# Substitutions in a nanobody designed against an EthD domain-containing protein

Target, an EthD domain-containing protein from Agaricomycetes: MAIRVTLLLKRKPGMTRAQFNEYWGTHHARIFTGLKAVRANLVRYNQFHILPEESNCLANVGWRAAPYDGAADFFVEKLEDLLSLFGGEEYQKAAVPDEVQFLDRGSVEVLVGRDQVKYSKETP

Starting nanobody (VHH): QVQLVESGGGMVQPGGSLRLSCAASGFTISDSWVSWVRRAPGKGPEWVSSIIGRFGVILYADSVKGRFTISRDNAKNTLYLQMNSLKPEDTALYYCAKSDLFGDPEDWDWGQGTQVTVSS

A model of the two together, with the target as the first chain:
């Protein structure tokens, strides 16, 4: 059962959410998933793109929307695999300079856990 | 107060060996992301090797794989770099650092560096 590491993300100051979503979801995703270290160490990589209008709808009825623009989910067999990816030269040289273009890297927060599927309505 | 003090640099002929040490205080090396970074004359910083956290995940730059070995002595809170088969291109000021994945490198905790010179 894979460990999920979730990074909670805020966009670079001066970007619109639309610019962040497009850059992160297309350009950065291509760079990141193209890394050999990603294929060597990750079981799965997801991007969670926050929907601001839907978030506001829930906030208007009393829910507390968290102040992030997205979340990146990294699924690994062992935490060491994630550290090997992020600490490695390939990620540092290729991904980090691209992250500076769209991400407020200083505000990143982390959650570490495992998914437990309790219900799924996938197939009839 | 975080402090890092490198030692063990010197002059050596190509093919030679040196062992660098980095004495750390103010933090626990075994819990931290610690790195060796070098700066050759007229060049920017080049990451060399890291050992990361309690798992002891070890990583090397391609240019030093098979020649350099990073290690630590947790009881002495000291980081080491064994450098074998040294080449002229390994000539640099070698720094040890307490690294941070999402912080700017200029804000990391750096030592003063120890000079390694490889020449005929």
């Amino acid at each position: 059962m894979a460990i999920r590491v979730t990074l909670l993300l805020k966009r670079k100051p001066g970007m619109t959410r639309a610019q962040f979503n497009e850059y992160w979801g297309t350009h950065h995703a291509r760079i990141f998933t193209g890394l050999k270290a990603v294929r060597a160490n990750l079981v799965r990589y997801n991007q969670f793109h926050i929907l601001p209008e839907e978030s506001n709808c829930l906030a208007n009825v009393g829910w507390r929307a968290a102040p992030y623009d997205g979340a990146a989910d990294f699924f690994v067999e062992k935490l060491e695999d994630l550290l090997s990816l992020f600490g490695g030269e390939e990620y540092q040289k290729a991904a980090v300079p691209d992250e500076v273009q769209f991400l407020d890297r200083g505000s990143v927060e982390v959650l570490v856990g495992r998914d437990q599927v309790k219900y799924s309505k996938e197939t009839p | 107060q975080v402090q890092l003090v490198e030692s063990g640099g010197g002059m050596v002929q190509p093919g030679g060996s040196l062992r660098l040490s980095c004495a750390a205080s103010g933090f626990t090396i075994s819990d931290s992301w610690v790195s060796w970074v070098r700066r050759a004359p007229g060049k920017g910083p080049e990451w060399v090797s890291s050992i990361i956290g309690r798992f002891g995940v070890i990583l090397y730059a391609d240019s030093v794989k098979g020649r350099f070995t990073i290690s630590r002595d947790n009881a002495k809170n000291t980081l080491y770099l064994q450098m074998n088969s040294l080449k002229p291109e390994d000539t640099a000021l070698y720094y040890c650092a307490k690294s941070d994945l999402f912080g700017d490198p200029e804000d990391w905790d750096w030592g003063q560096g120890t000079q390694v010179t490889v020449s005929s």

The site centres on a mostly helical stretch of the target, Leu79 to Glu89. The nanobody's CDR2 residues Ile52, Phe55, Val57 and Leu59 cover target Leu79, Glu80, Leu83, Ser84 and Gly87. CDR1 Trp33 meets target Phe86 and Gly87, while framework Trp47 and Asp62 meet target Glu89. CDR3 Leu101 and Phe102 reach target Phe86, Arg105 and Val108. Numbering is sequential along each chain and follows no antibody scheme.

Every structure here is predicted, and every outcome comes from scoring those models, with nothing measured. Each design derives from the best so far, called the template.

## p.Leu59Asn

With p.Leu59Asn in CDR2, the modelled interaction gets stronger. Leucine rests against target Ser84 and Gly87, whereas asparagine lies against Gly87 and Gly88 and hydrogen-bonds to the Gly87 backbone. Glycines leave the main chain accessible, which plausibly suits a short amide. This design becomes the template.

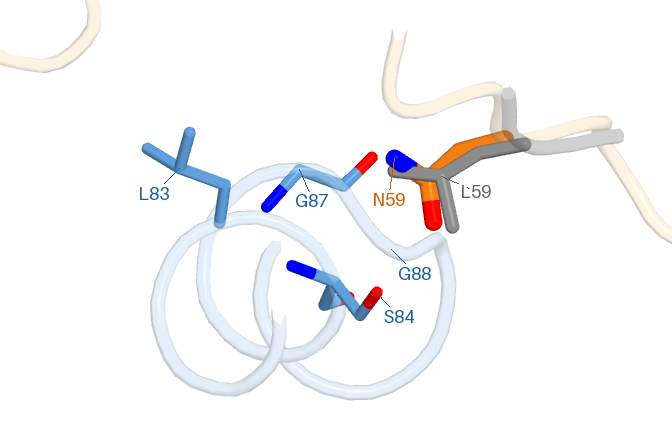
The p.Leu59Asn substitution, with the old side chain gray, the new one orange, and target Leu83, Ser84, Gly87 and Gly88 blue. In every panel, a dashed line is a polar contact in that particular model; the text goes by what most predictions agree on, which may be fewer bonds.

## p.Trp33Ser + p.Phe102His

The p.Trp33Ser + p.Phe102His design scores far below the template and cannot be placed reliably on the target. In the template, Trp33 contacts target Phe86 and Gly87, and Phe102 contacts target Leu7, Arg105 and Val108. Losing two large hydrophobic surfaces probably matters, but their contributions cannot be separated.

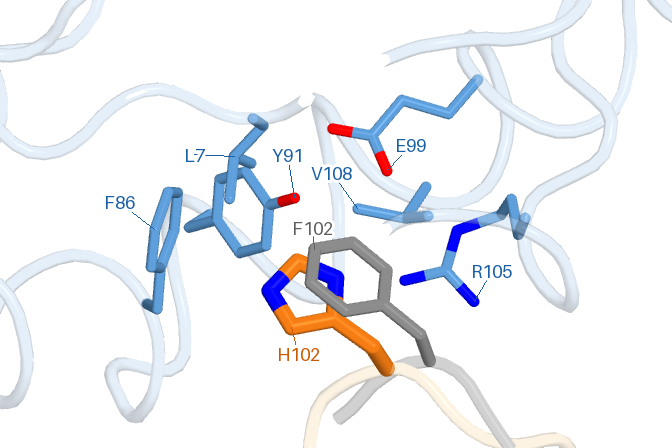
The p.Phe102His substitution, overlaid on the template's pose near target Leu7, Arg105 and Val108.

## p.Val57Ile + p.Asn59Gln

Combining p.Val57Ile + p.Asn59Gln weakens the modelled interaction. Ile57 keeps valine's contacts with target Glu80, Leu83 and Ser84. Gln59 stays against both target glycines, but its hydrogen bond goes to the backbone of Ser84 instead of Gly87. Binder Phe55 gains target Leu83. Both new side chains are larger and may fit less well, though the contacts show no clear cause.

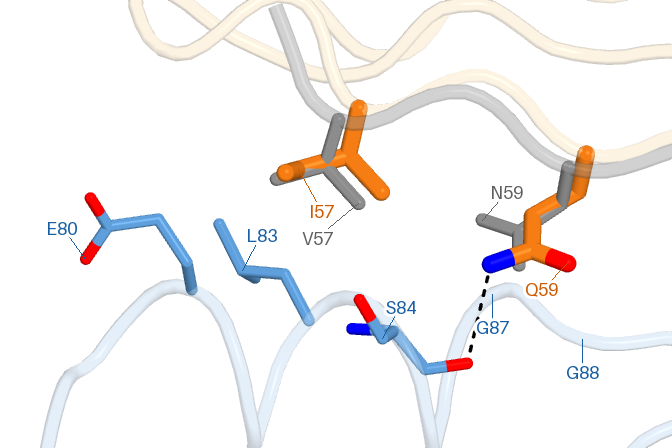
Substitutions p.Val57Ile + p.Asn59Gln beside target Glu80, Leu83, Ser84, Gly87 and Gly88.

## p.Leu101Ile

In CDR3, p.Leu101Ile scores above the template. The backbone hydrogen bond to target Arg105 persists, while the side chain exchanges target Phe86 for Tyr91. Isoleucine branches closer to the backbone, so it may present a better shape to this aromatic patch at the same size. The template now carries Asn59 and Ile101.

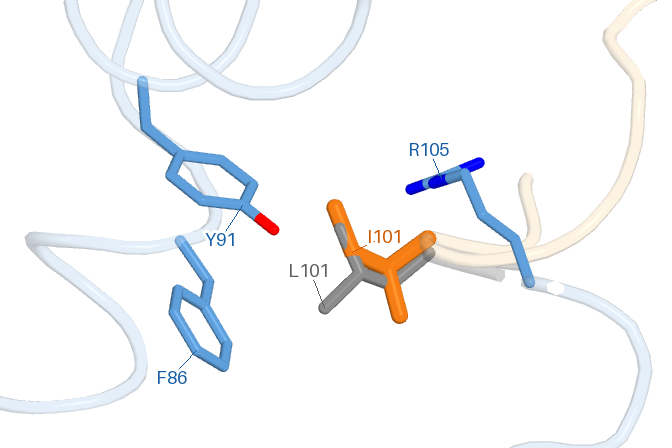
The p.Leu101Ile substitution with target Phe86, Tyr91 and Arg105.

## p.Asn59Ile

The modelled interaction becomes much weaker with p.Asn59Ile. In the current template, Asn59 hydrogen-bonds to the backbone of target Ser84. Isoleucine touches Ser84, Gly87 and Gly88 but cannot supply that bond, and the template's contact between binder Trp47 and target Gln92 disappears. A branched hydrocarbon seems poorly matched to this exposed backbone.

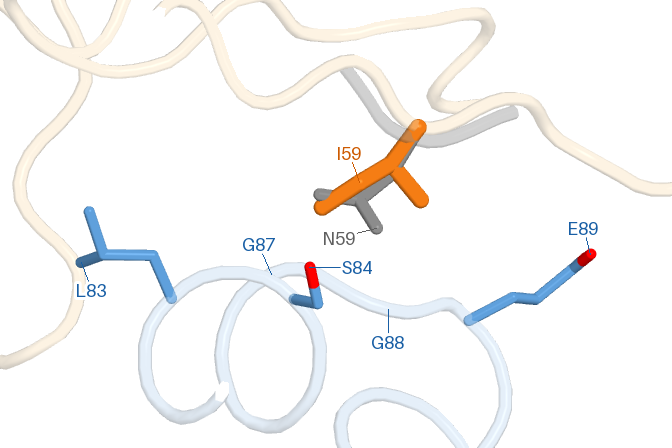
The p.Asn59Ile substitution near target Ser84, Gly87 and Gly88.

## p.Val57Tyr

Introducing p.Val57Tyr in CDR2 puts the design far below the template. Tyrosine retains target Leu83 and Ser84 but loses Glu80. Although binder Ile52 gains target Gly87, Asn59 loses both target glycines and Trp47 loses target Gln92. The large ring may displace neighbouring parts of the interface.

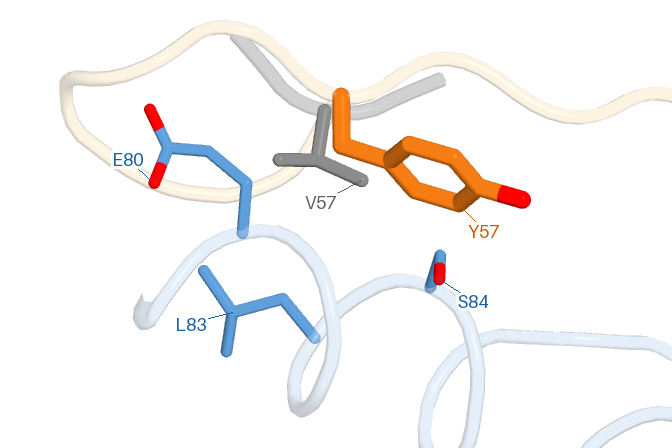
The p.Val57Tyr substitution beside target Glu80, Leu83 and Ser84.

## p.Asn59His

The p.Asn59His substitution greatly weakens the modelled interaction. Histidine contacts target Ser84, Gly87 and Gly88, and bonds to the backbone of Leu83 in place of Ser84. Elsewhere, binder Trp47 loses target Gln92, and Ile101 trades target Tyr91 for Phe86. A hydrogen bond alone thus appears insufficient at position 59, where size and geometry probably count too.

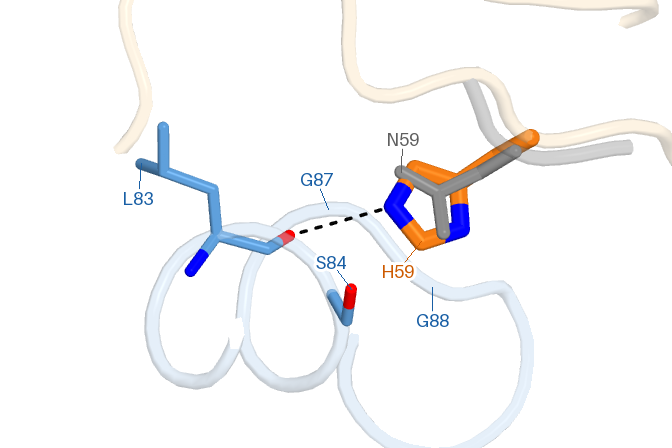
The p.Asn59His substitution with target Leu83, Ser84, Gly87 and Gly88.

## p.Asn59Pro

With p.Asn59Pro, the design scores below the template. Proline touches only target Gly87, giving up Gly88 and the bond to Ser84. Binder Phe55 gains target Leu83, and Ile101 moves from target Tyr91 to Phe86. Proline's lack of a hydrogen-bond donor and its constrained backbone could both contribute.

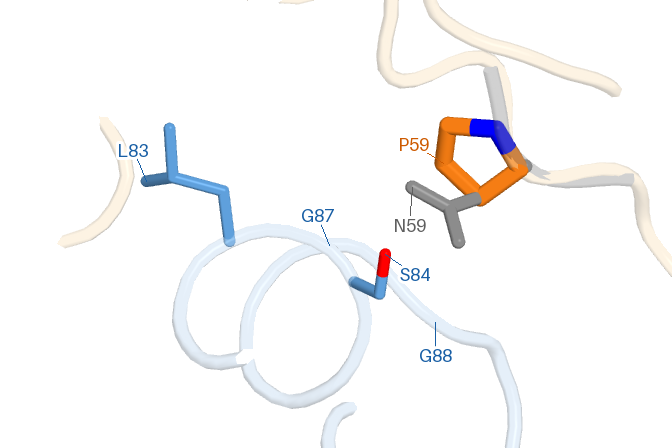
The p.Asn59Pro substitution near target Ser84, Gly87 and Gly88.

## p.Asn59Leu + p.Gly103Ser

Together, p.Asn59Leu + p.Gly103Ser make the modelled interaction weaker. The restored leucine contacts target Ser84 and Gly87 without a hydrogen bond, and Ser103, like glycine, only grazes target Arg105. Binder Asp62 loses its backbone bond to target Glu89, and Trp47 loses target Gln92. The result agrees with the earlier preference for Asn59, although the serine's effect is not isolated.

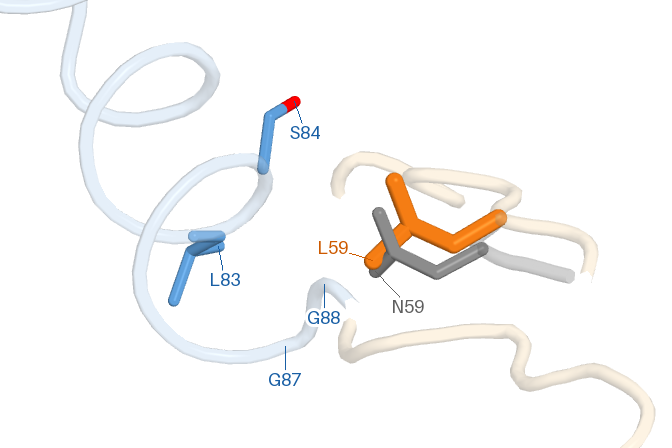
The p.Asn59Leu substitution beside target Ser84, Gly87 and Gly88.

## p.Phe102Ile

The CDR3 substitution p.Phe102Ile scores far below the template. Isoleucine keeps target Arg105 and Val108, adding a Gly106 contact and a backbone bond to Arg105. However, it no longer reaches Leu7 on a target strand, and binder Ile101 shifts from target Tyr91 to Phe86. The phenyl ring's reach appears to be worth more than the added contacts.

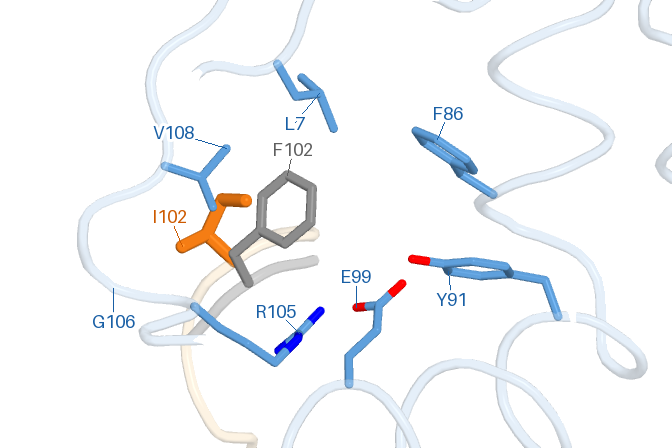
The p.Phe102Ile substitution among target Leu7, Arg105, Gly106 and Val108.

## p.Val57Arg

A much weaker modelled interaction follows p.Val57Arg. Valine's packing against target Glu80, Leu83 and Ser84 gives way to a hydrogen bond with Ser84, and no salt bridge to Glu80 forms. Binder Trp47 also loses target Gln92. As with tyrosine, the result suggests that this face of the helix prefers a compact side chain.

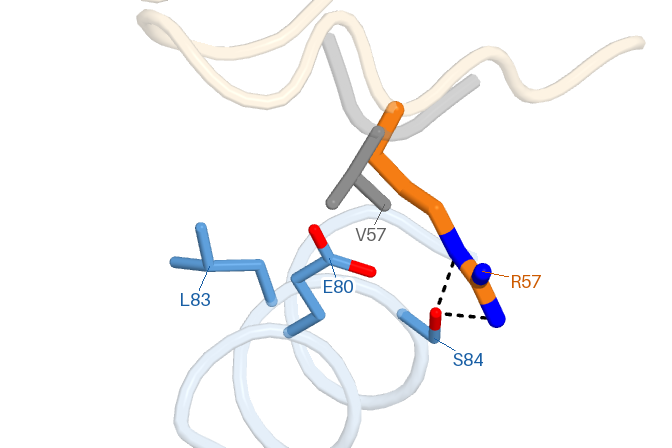
The p.Val57Arg substitution with target Glu80, Leu83 and Ser84.

## p.Phe102Met

The design carrying p.Phe102Met scores below the template. Methionine holds target Arg105 and Val108 but, like isoleucine, misses Leu7. Binder Ile101 again exchanges target Tyr91 for Phe86, and Trp47 loses target Gln92. A flexible hydrophobic chain seems to be only a partial replacement for the flat ring.

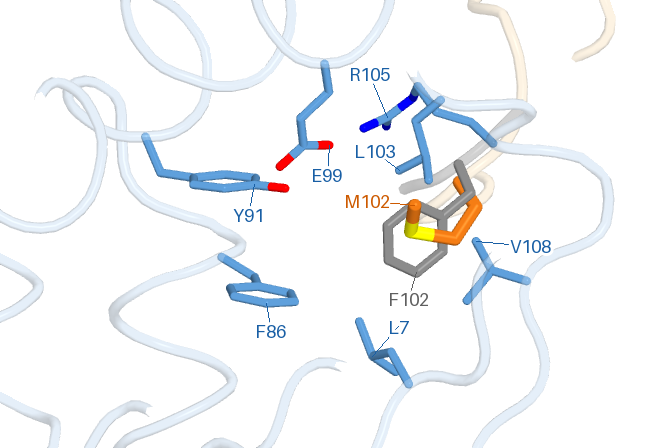
The p.Phe102Met substitution near target Leu7, Phe86, Tyr91, Arg105 and Val108.

## p.Asn59Tyr + p.Phe102Leu

Pairing p.Asn59Tyr + p.Phe102Leu drops the design far below the template, and its placement on the target is uncertain. The pair removes both the amide that bonds to target Ser84 and the ring that reaches target Leu7. Either loss could contribute, but there are no dependable new contacts to compare.

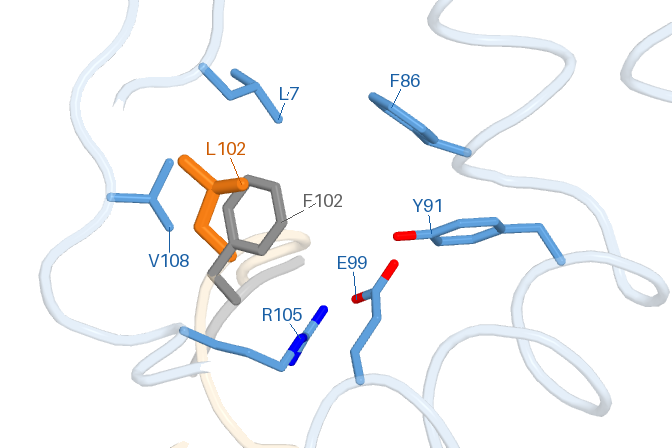
The p.Phe102Leu substitution shown with target Leu7, Arg105 and Val108.

## p.Ile101Glu

With p.Ile101Glu, the modelled interaction gets far weaker. Glutamate keeps the backbone bond to target Arg105, adds a salt bridge to it, hydrogen-bonds to Gln92, and lies against Phe86 instead of Tyr91. The cost of stripping water from a carboxylate beside aromatic residues may outweigh these polar gains.

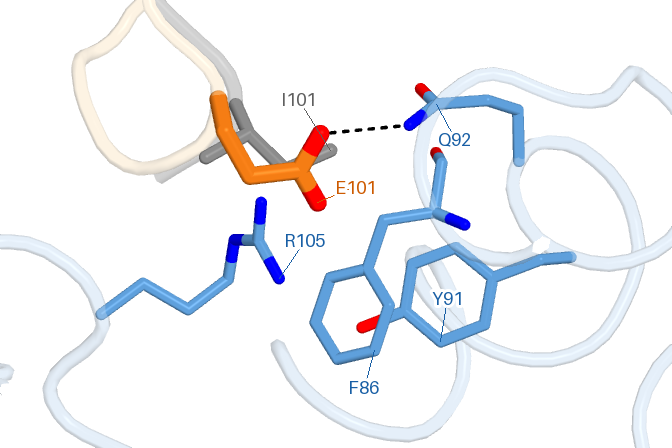
The p.Ile101Glu substitution among target Phe86, Tyr91, Gln92 and Arg105.

## p.Ile52Tyr

In CDR2, p.Ile52Tyr scores far below the template. Both side chains contact target Leu83, and the losses lie elsewhere: binder Trp47 leaves target Gln92, and Ile101 leaves target Tyr91. The extra bulk may alter how the whole nanobody sits, since the local contact does not explain the result.

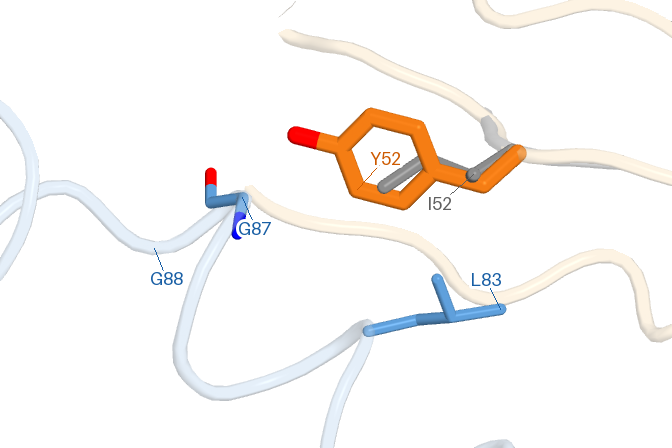
The p.Ile52Tyr substitution beside target Leu83, Gly87 and Gly88.

## p.Ser99Gly + p.Gly103Gln

The CDR3 pair p.Ser99Gly + p.Gly103Gln strengthens the modelled interaction. Position 99 has no persistent target contact before or after, and position 103 gives up its marginal touch on target Arg105. Between them, Ile101 gains target Gln92 and Val96. This suggests an indirect effect on loop shape, which cannot be assigned to either substitution alone. Both enter the template.

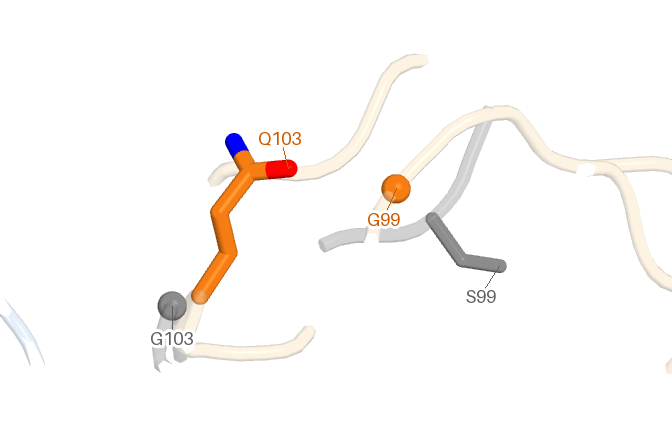
Substitutions p.Ser99Gly + p.Gly103Gln, with no target residue near enough to be drawn.

## p.Phe55Ser + p.Ile101Phe

The p.Phe55Ser + p.Ile101Phe design falls far below the new template. Ser55 keeps target Glu80 but loses Leu79. Phe101 retains target Phe86 and the Arg105 backbone bond, but swaps Tyr91, Gln92 and Val96 for Leu83 and Gly87. Binder Trp33 loses target Phe86 and Gly87, and Trp47 loses target Gln92. The new ring may compete with Trp33 for space, though reduced packing at position 55 could also be responsible.

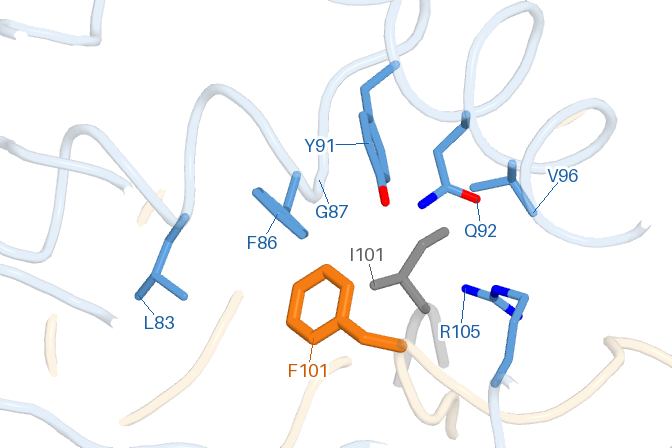
The p.Ile101Phe substitution among target Leu83, Phe86, Gly87, Tyr91, Gln92 and Val96.

## p.Phe55Tyr

The modelled interaction is essentially unchanged by p.Phe55Tyr. Tyrosine covers target Leu79 and Glu80 as phenylalanine does, and binder Asp62 gains packing against target Glu89. The added hydroxyl appears tolerated without clear benefit, and the template keeps Phe55.

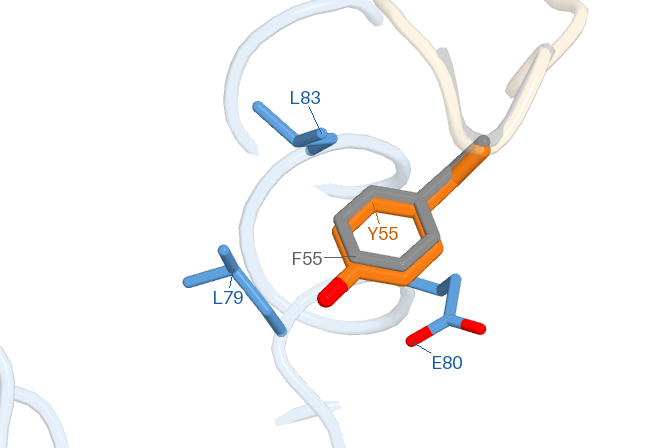
The p.Phe55Tyr substitution beside target Leu79, Glu80 and Leu83.

## p.Leu59Asn + p.Ser99Gly + p.Leu101Ile + p.Gly103Gln

The best design overall carries these four substitutions, scores far above the starting nanobody, and has a confidently predicted interface.

Final sequence: QVQLVESGGGMVQPGGSLRLSCAASGFTISDSWVSWVRRAPGKGPEWVSSIIGRFGVINYADSVKGRFTISRDNAKNTLYLQMNSLKPEDTALYYCAKGDIFQDPEDWDWGQGTQVTVSS

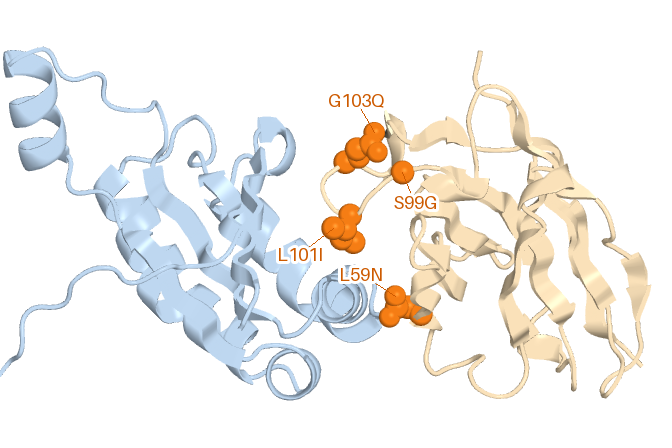
The whole final complex, with the target pale blue, the nanobody pale orange, and side chains that differ from the start as orange spheres.

The predictions favor a binder that covers the target's hydrophobic patches with closely sized side chains. In CDR2, that means Phe or Tyr at 55 over target Leu79 and Glu80, with compact Ile52 and Val57 around target Leu83. Beside target Gly87 and Gly88, asparagine is the best residue tried at 59. Its hydrogen bond changes partner between models and is absent from the final interface, so its small polar shape may matter more than any particular bond.

In CDR3, the models favor Ile101 against target Phe86, Tyr91, Gln92 and Val96, with a backbone bond to Arg105. They also favor Phe102, whose ring spans target Leu7, Phe86, Arg105 and Val108, and the flanking pair Gly99 and Gln103. Trp33 on target Phe86 and Gly87, Trp47 on target Glu89 and Gln92, and Asp62 complete the interface, although none is varied alone. Asp62 makes a backbone bond to target Glu89 despite their like charges.

The predictions disfavor bulky residues at 52 and 57, hydrophobic or larger replacements for Asn59, a negative charge at 101, and loss of the phenyl ring at 102. At this site, an added hydrogen bond or salt bridge is not expected to compensate for disturbed packing.